The binder covered a mostly helical surface on a putative nucleic-acid-binding protein from Pseudomonadota. Isoleucine, valine and tyrosine side chains made much of this patch nonpolar, while the adjoining loops offered charged residues and exposed backbone. All structures and effects on binding described here were computed, and however reasonable they look, none was measured.

Target sequence: MIGLDTNVLIRYIVQDDELQARLASDLIENQCSTENPAFINEITLCEIVWVLKRAYRYDKTVILTILKQLLSISEVCISSRTAAWAAYSDYEIGNADFSDYFIARINKKAGCPFTFTFDKKACQNGNFKLLSS

Starting minibinder, 83 residues: PPPRGTADWYFERKATTRATIAATEERLKAAGGDEELRHELKEELAVLWAQNLLLYPRAERADAEEERASGGSSSARRRRRLR

Backbone model:
Amino acid sequence: MIGLDTNVLIRYIVQDDELQARLASDLIENQCSTENPAFINEITLCEIVWVLKRAYRYDKTVILTILKQLLSISEVCISSRTAAWAAYSDYEIGNADFSDYFIARINKKAGCPFTFTFDKKACQNGNFKLLSS
Amino acid sequence: PPPRGTADWYFERKATTRATIAATEERLKAAGGDEELRHELKEELAVLWAQNLLLYPRAERADAEEERASGGSSSARRRRRLR
């Protein structure tokens, strides 16, 4: 199993550095397989979304499409994939950041009935509780 | 067209995705200083590259499943279908 960090995936998806995109493509397409899958953790998945949004200024619809495609790859091992799919659905309809929804879904799977937050947008989702006076 | 979900179906979709990537790259080169168009084309390319990643593993897995179902000679039949 081969771990992939955020920048390797970003270079493959964005293709804005010719050498690094070629190296990422070679690694993923020729060295990753069902027998030796790539691994993406919760931190990396959140960072991909953040980088696409903040650094590349992609629209949320584009980011959702890319995220859905990443979550759909069975030859890539995604840490907490079930929680990531639930967070994808929350993000699709919600107004907070993807990482907020992923935190709440990971916490729910760990046995937390809700997650406290100061983020009023996140609290529109039933997995959060607003921490206020 | 090949039946949905077969190895031939995935290989044809991979080829279409690569052709669309190439065509979109040419549109980006031709866009000049139109920053809004360039941004839209870069977003389209990112979706296509993520799609290319998805299609590669699925085509490979569909080939493996067809080989198990068909026994040891399925590679020769698959190559004929891909022609």

The binder met the target through its second helix. At one end, binder H39 and E43 hydrogen-bonded to the backbone of target R57 and D59. In the middle, binder A46, V47, W49, A50, L53 and L54 lay across a surface that included target Y12, I13, Y58, T65, I66 and I73. At the other end, binder R58 and R61 made polar contacts with target S72, S74 and E75.

Round 1 applied A7G, W49R and S75E to the starting design, and the variant ranked far worse. Binder W49 had rested against target Y12, I13 and Q15. The arginine kept the latter two and hydrogen-bonded to the backbone of target I13 and V14, but gave up Y12. Binder positions 7 and 75 had no lasting contact with the target. Lost aromatic packing may have mattered, as may a glycine loosening the first helix, but the effects could not be separated.

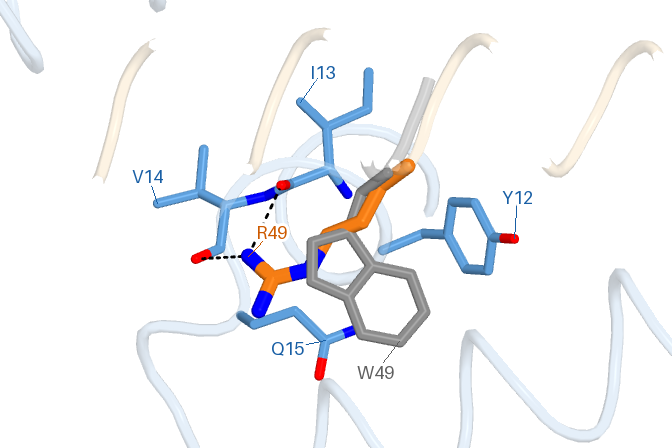
W49R beside target Y12, I13, V14 and Q15, with the old side chain gray, the new one orange and target residues blue. Dashes in these pictures mark polar contacts in a single prediction; some don't hold up in repeat predictions, and the text doesn't count them.

Round 2 paired E26R with W49R and came out far behind the start in the prediction. Binder R49 again lay against target I13 and Q15 without reaching Y12, this time bonding only to the backbone of V14. Binder position 26, in the first helix, stayed off the interface. Both substitutions added positive charge, and neither was tested alone.

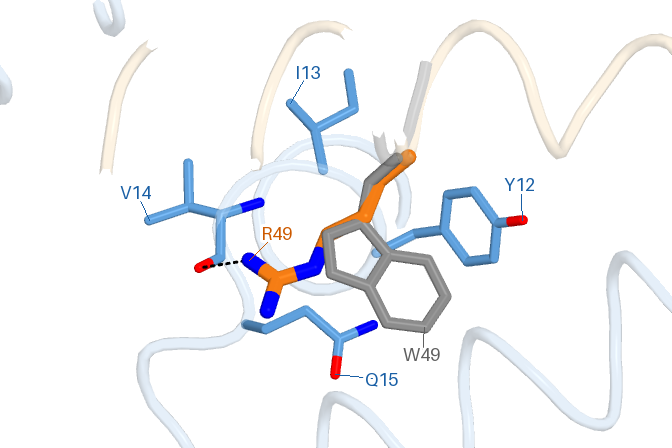
W49R with target Y12, I13, V14 and Q15.

With N52S, L53M and L54P in round 3, predicted affinity decreased. Binder S52 lost the asparagine's hydrogen bond to target Y12, M53 no longer reached target I28, and P54 met target E75 instead of S72 and I73. The binder shifted, also breaking the bonds from its Q51 and Y56 to target Q69 and E29. Proline cannot donate a backbone hydrogen bond, so distortion of the binding helix was one plausible cause.

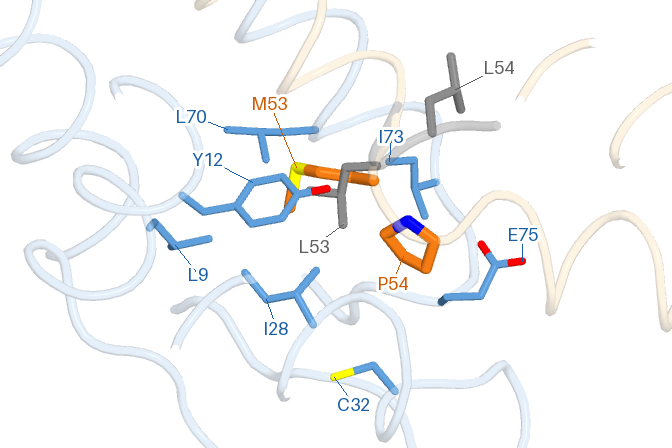
L53M and L54P near target Y12, I28, I73 and E75.

Round 4 introduced V47H and A50Y, leaving the design far less likely to bind, by the model. Binder V47 had sat on target T65, and A50 against target I66 and Q69. The variant could not be placed reliably, so its contacts were unknown. Two rings probably needed more room than the closely apposed helices allowed.

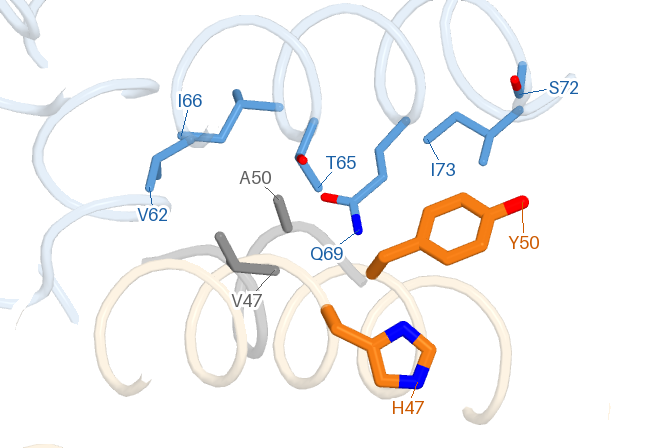
V47H and A50Y near target V62, T65, I66 and Q69.

Round 5 combined R4E, W49R and P57M, and ranked better than the start. Binder P57 had touched only target E75, whereas methionine also reached the nonpolar I73. Nearby, binder R58 gained a salt bridge to target E75, and R61 packed against the same residue. Binder R49 made the contacts seen in round 1, and E4 had no steady partner. Binder A50 lost target I66, and Q51 lost its backbone bond to target Q69.

Since W49R had also appeared in two losing variants, it could hardly explain the gain alone. Replacing a helical proline with a longer, helix-friendly side chain was a likelier reason, though unproven. All three substitutions were carried forward as the running best.

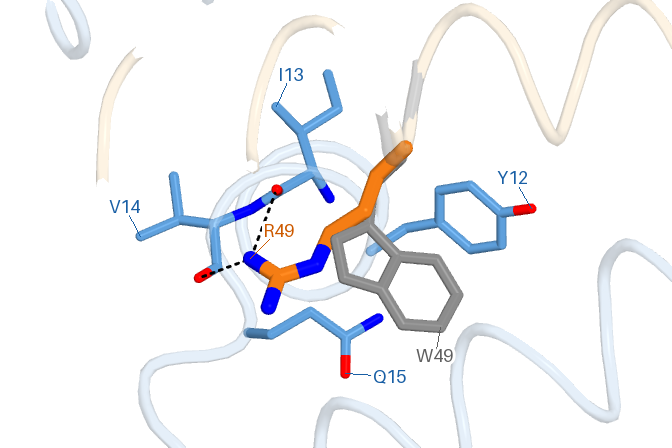
W49R shown against target Y12, I13, V14 and Q15.

In round 6, D8E, H39Y and Y56Q were predicted to destabilize the complex considerably. Binder Y39 bonded to the backbone of target R57 and D59 but lacked the histidine's packing against R57. Binder Q56 stayed against target E29 without the tyrosine's backbone bond, and E8 lay off the interface. New packing of binder A50 on target I66 and M57 on target I28 evidently did not compensate, and the contacts left the size of the drop unexplained.

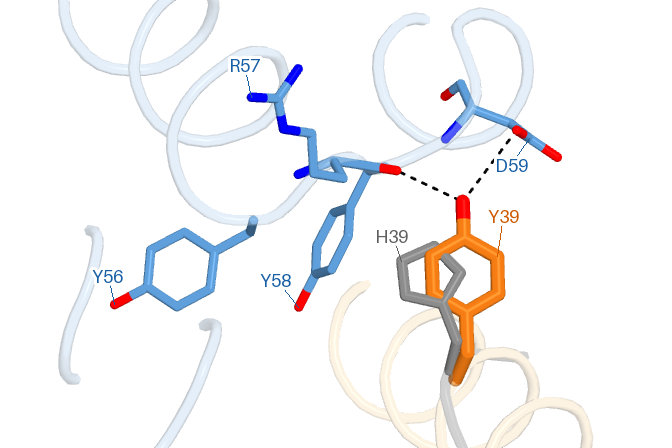
H39Y beside target Y56, R57, Y58 and D59.

Round 7 brought N52K and Y56S, and predicted affinity increased. In the running best, binder N52 had only grazed target Y12 and E29, whereas lysine formed a salt bridge with E29. The serine gave up the tyrosine's contacts with that glutamate, and binder L53 gained packing on target I28. Removing the ring one turn away may have cleared the lysine's path to the carboxylate. Both substitutions joined the running best.

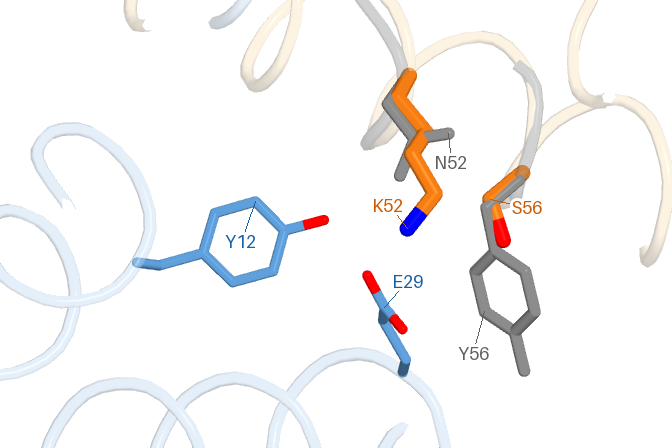
N52K and Y56S with target Y12 and E29.

Q51L and L53V, in round 8, came out far behind this new running best in the prediction. Binder position 51 still only brushed target Q69, and V53 touched target Y12, I28 and I73 just as leucine had, so the contacts did not explain the result. Valine is shorter and less comfortable in a helix, and may have filled this nonpolar hollow less snugly.

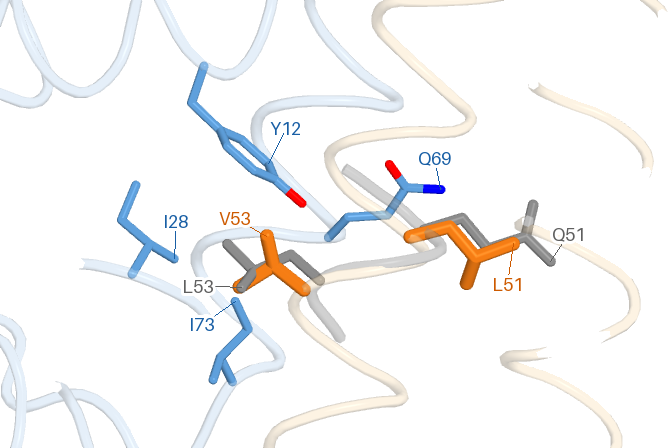
Q51L and L53V among target Y12, I28, Q69 and I73.

Round 9 tried T17V and S75E, which ranked about the same as the running best. One removed a hydroxyl from the binder's first helix and the other added a charge to its third. Neither position engaged the target steadily before or after, and neither substitution was kept.

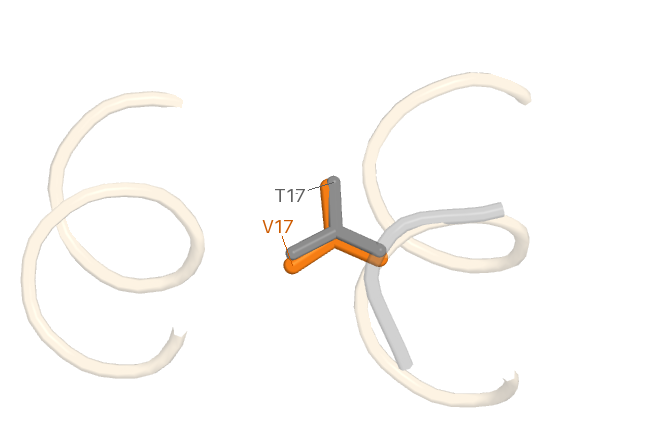
T17V, with no target residue close enough to be drawn.

After T16S, K29A and E40R in round 10, predicted affinity was essentially unchanged. None of these binder positions held a persistent target contact. Even the charge reversal at position 40, on the binding helix, produced no steady salt bridge with nearby target D59. The running best stood.

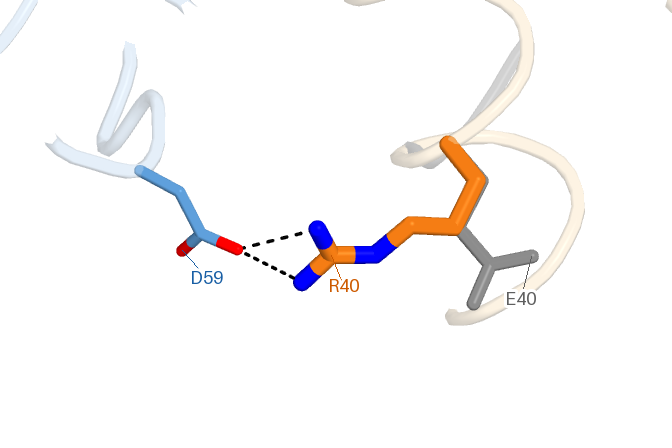
E40R near target D59.

Round 11 made A46L, L53D and R58K, and the design became far less likely to bind, by the model. Binder A46 had rested on target Y58, L53 had covered target Y12, I28 and I73, and R58 had bonded to the backbone of target S72. No dependable arrangement emerged for the variant. Burying aspartate among nonpolar residues is costly, which made L53D a natural suspect, although the other two could have contributed.

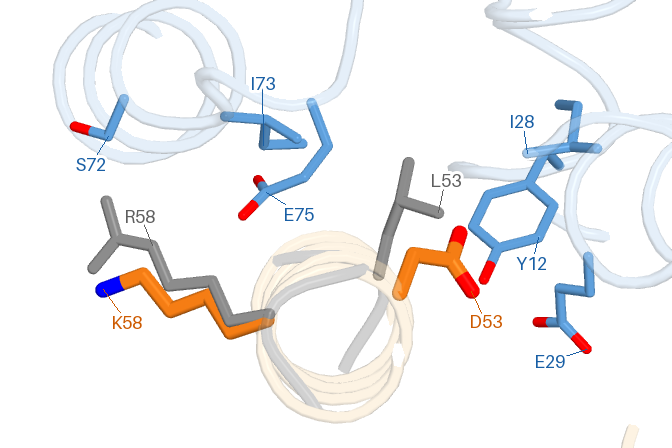
L53D and R58K laid onto the earlier design's pose, near target Y12, I28, S72 and I73.

Round 12, with E43R and V47M, ranked far worse. Binder E43 had bonded to the backbone of target D59 despite lying close to its negative side chain. Arginine replaced that repulsion with a salt bridge and still lay against target Y58 and V62, while binder M47 added target V62 to T65. However, the bond to the D59 backbone disappeared, as did that from binder H39 to the backbone of target R57. Those bonds may have been worth more than the charge pairing.

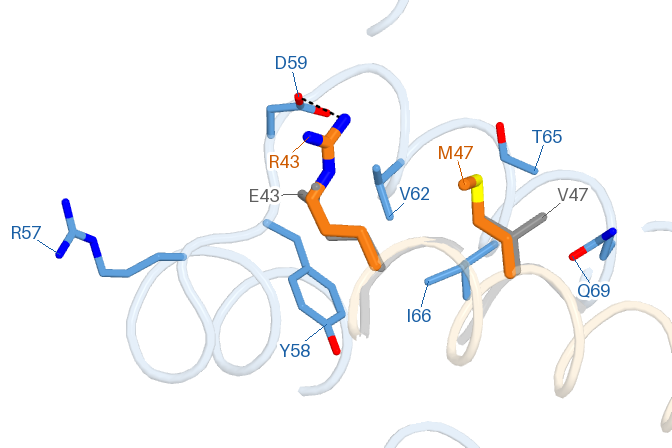
E43R and V47M near target R57, Y58, D59, V62 and T65.

For A46F, V47E and R58K in round 13, predicted affinity decreased sharply. The original binder residues had contacted target Y58, T65 and the S72 backbone, respectively, but the variant's placement was too uncertain to read. A ring in the space of a methyl group, or a charge in place of valine, could each have disrupted the close fit.

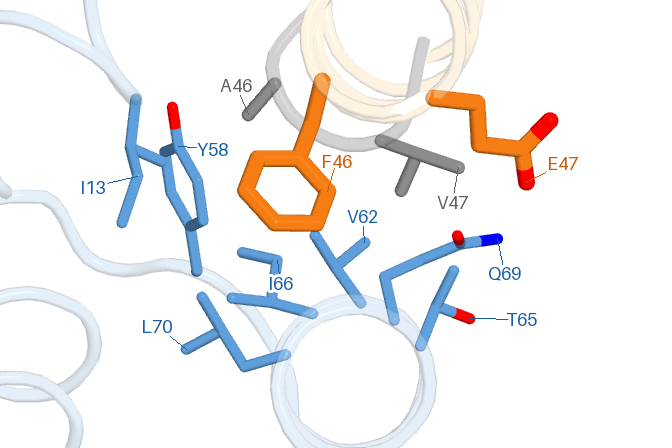
A46F and V47E near target I13, Y58, V62, T65 and I66.

Round 14 tested A46F, A50M and Q51E, and came out far behind in the prediction. The binder's two alanines had faced target Y58 and Q69, with binder Q51 only skimming the latter. Again the model found no trustworthy binding geometry. Enlarging both alanines on successive turns plausibly held the helix away from the target.

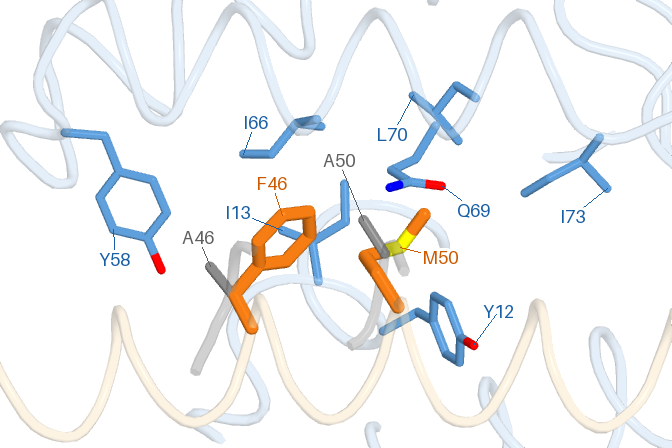
A46F and A50M near target I13, Y58, I66 and Q69.

V47I and G72A ranked level with the running best in round 15. Isoleucine kept the valine's contact with target T65 and, being one carbon larger, also reached target V62. Binder position 72 sat in a loop without a steady partner. The added packing brought no evident benefit, and the pair was not adopted.

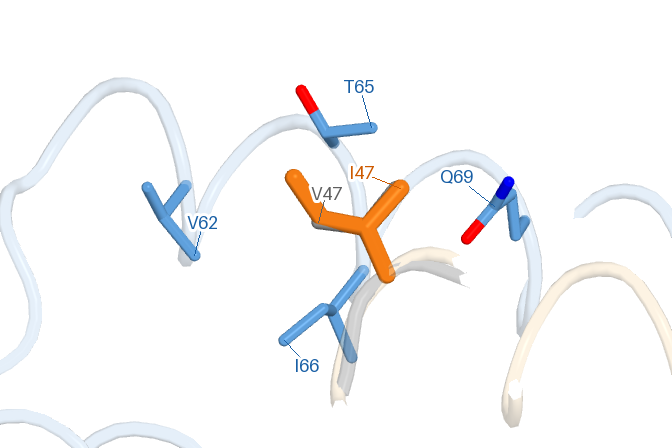
V47I beside target V62, T65, I66 and Q69.

Round 16 joined V47I to A76P, with little change in predicted affinity. Binder I47 again spanned target V62 and T65. Unlike the proline of round 3, this one fell in the third helix, off the interface, which probably explained why it was tolerated. The running best was retained.

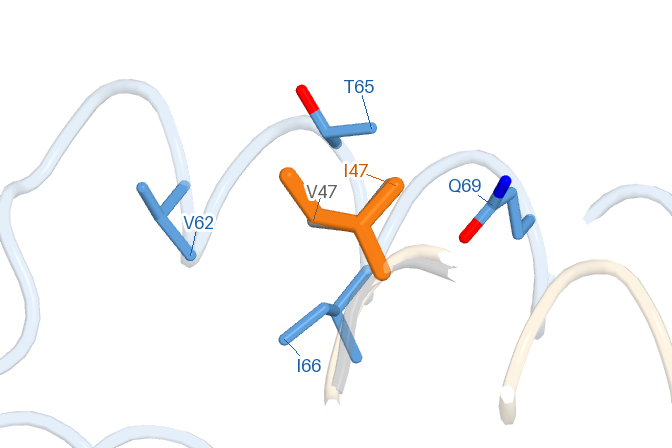
V47I facing target V62, T65, I66 and Q69.

In round 17, E43Y, A46I and R49F were predicted to destabilize the complex greatly. Binder I46 added target I13 and I66 to its contact with Y58, but Y43 kept only target V62, losing Y58 and the D59 backbone bond. Binder F49 lay on target I13 and Q15 without arginine's hydrogen bonds, and H39 lost its hold on target R57. Extra nonpolar contact seemed a poor exchange for bonds to the target's backbone.

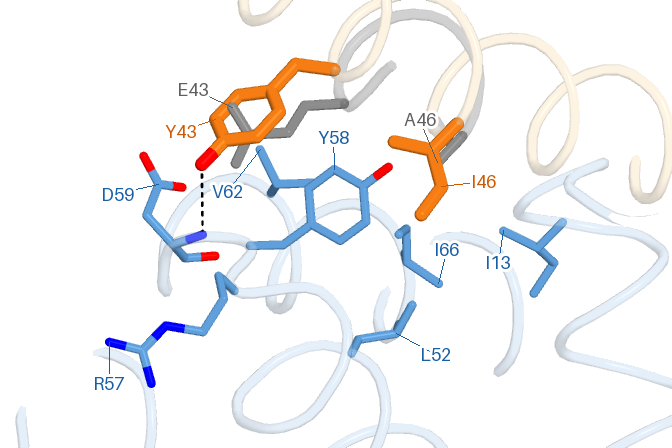
E43Y and A46I near target I13, R57, Y58, D59, V62 and I66.

Round 18 combined E43Y, A46E and M57H, and ranked far worse. The variant had no reliable placement. Its substitutions removed the carboxylate that had bonded to the backbone of target D59, put a charge where alanine had met target Y58, and replaced the methionine lying on target I73 and E75. Any of these could have contributed.

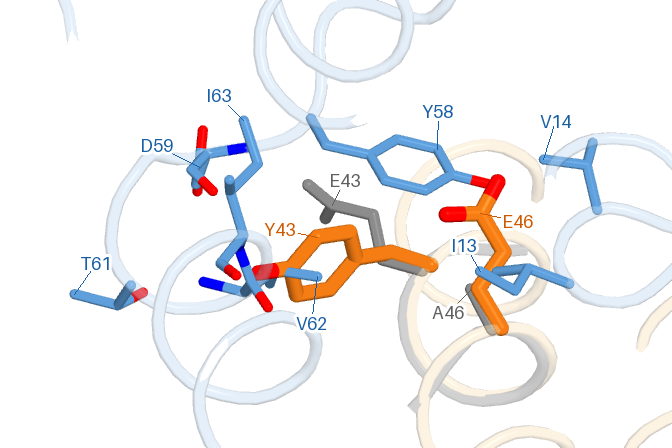
E43Y and A46E laid onto the earlier design's pose, near target I13, Y58, D59 and V62.

With T16S and V47I, round 19 came out about even in the prediction. Binder position 16 stayed clear of the interface, and I47 once more added target V62 to T65. Valine and isoleucine appeared interchangeable there, and neither substitution was carried forward.

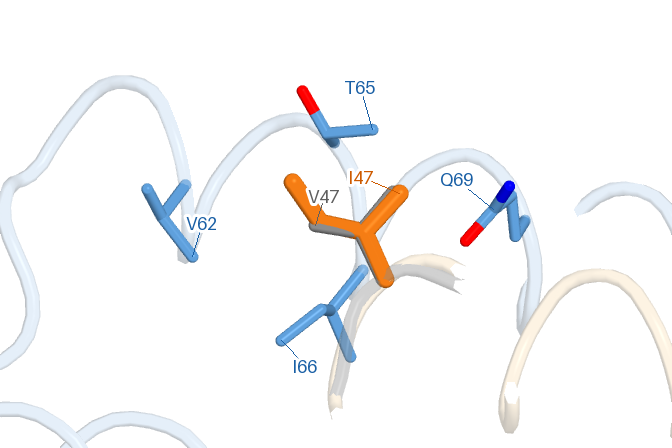
V47I with target V62, T65, I66 and Q69.

The best design overall was that of round 7, carrying R4E, W49R, N52K, Y56S and P57M. It ranked far better than the start, and its interface was predicted with confidence.

Final sequence: PPPEGTADWYFERKATTRATIAATEERLKAAGGDEELRHELKEELAVLRAQKLLLSMRAERADAEEERASGGSSSARRRRRLR

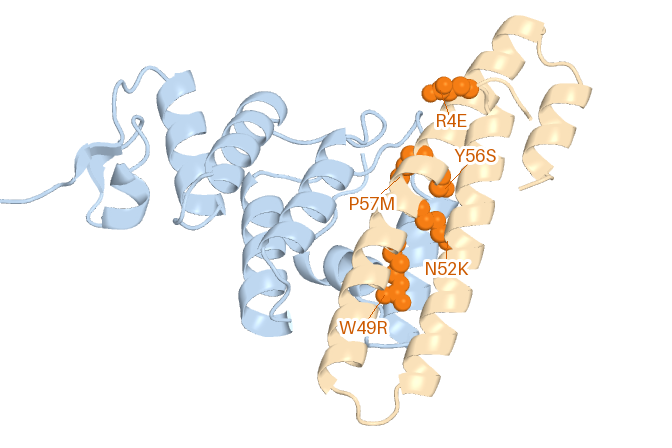
The final complex, with the target pale blue, the binder pale orange and side chains that differ from the start as orange spheres.

Against this target, the predictions favored a close-fitting helix with a nonpolar middle and polar anchors. In the middle, that meant alanines at binder positions 46 and 50, valine or isoleucine at 47, and leucines at 53 and 54 with methionine at 57 around target I73. The anchors were binder H39, E43, R49 and R58, all bonded to target backbone, together with salt bridges from binder K52 to target E29 and from binder R61 to target E75. The lysine was favored alongside a small residue at binder position 56, and R49 only in some combinations. Because substitutions always came in groups, each individual preference remained an inference.

The predictions disfavored variants that put bulk or charge at binder positions 46 and 50, a shorter or charged residue at 53, or proline at 54. They also disfavored those that replaced binder H39 or E43, even when new contacts formed. Variants altered only away from the interface made little predicted difference.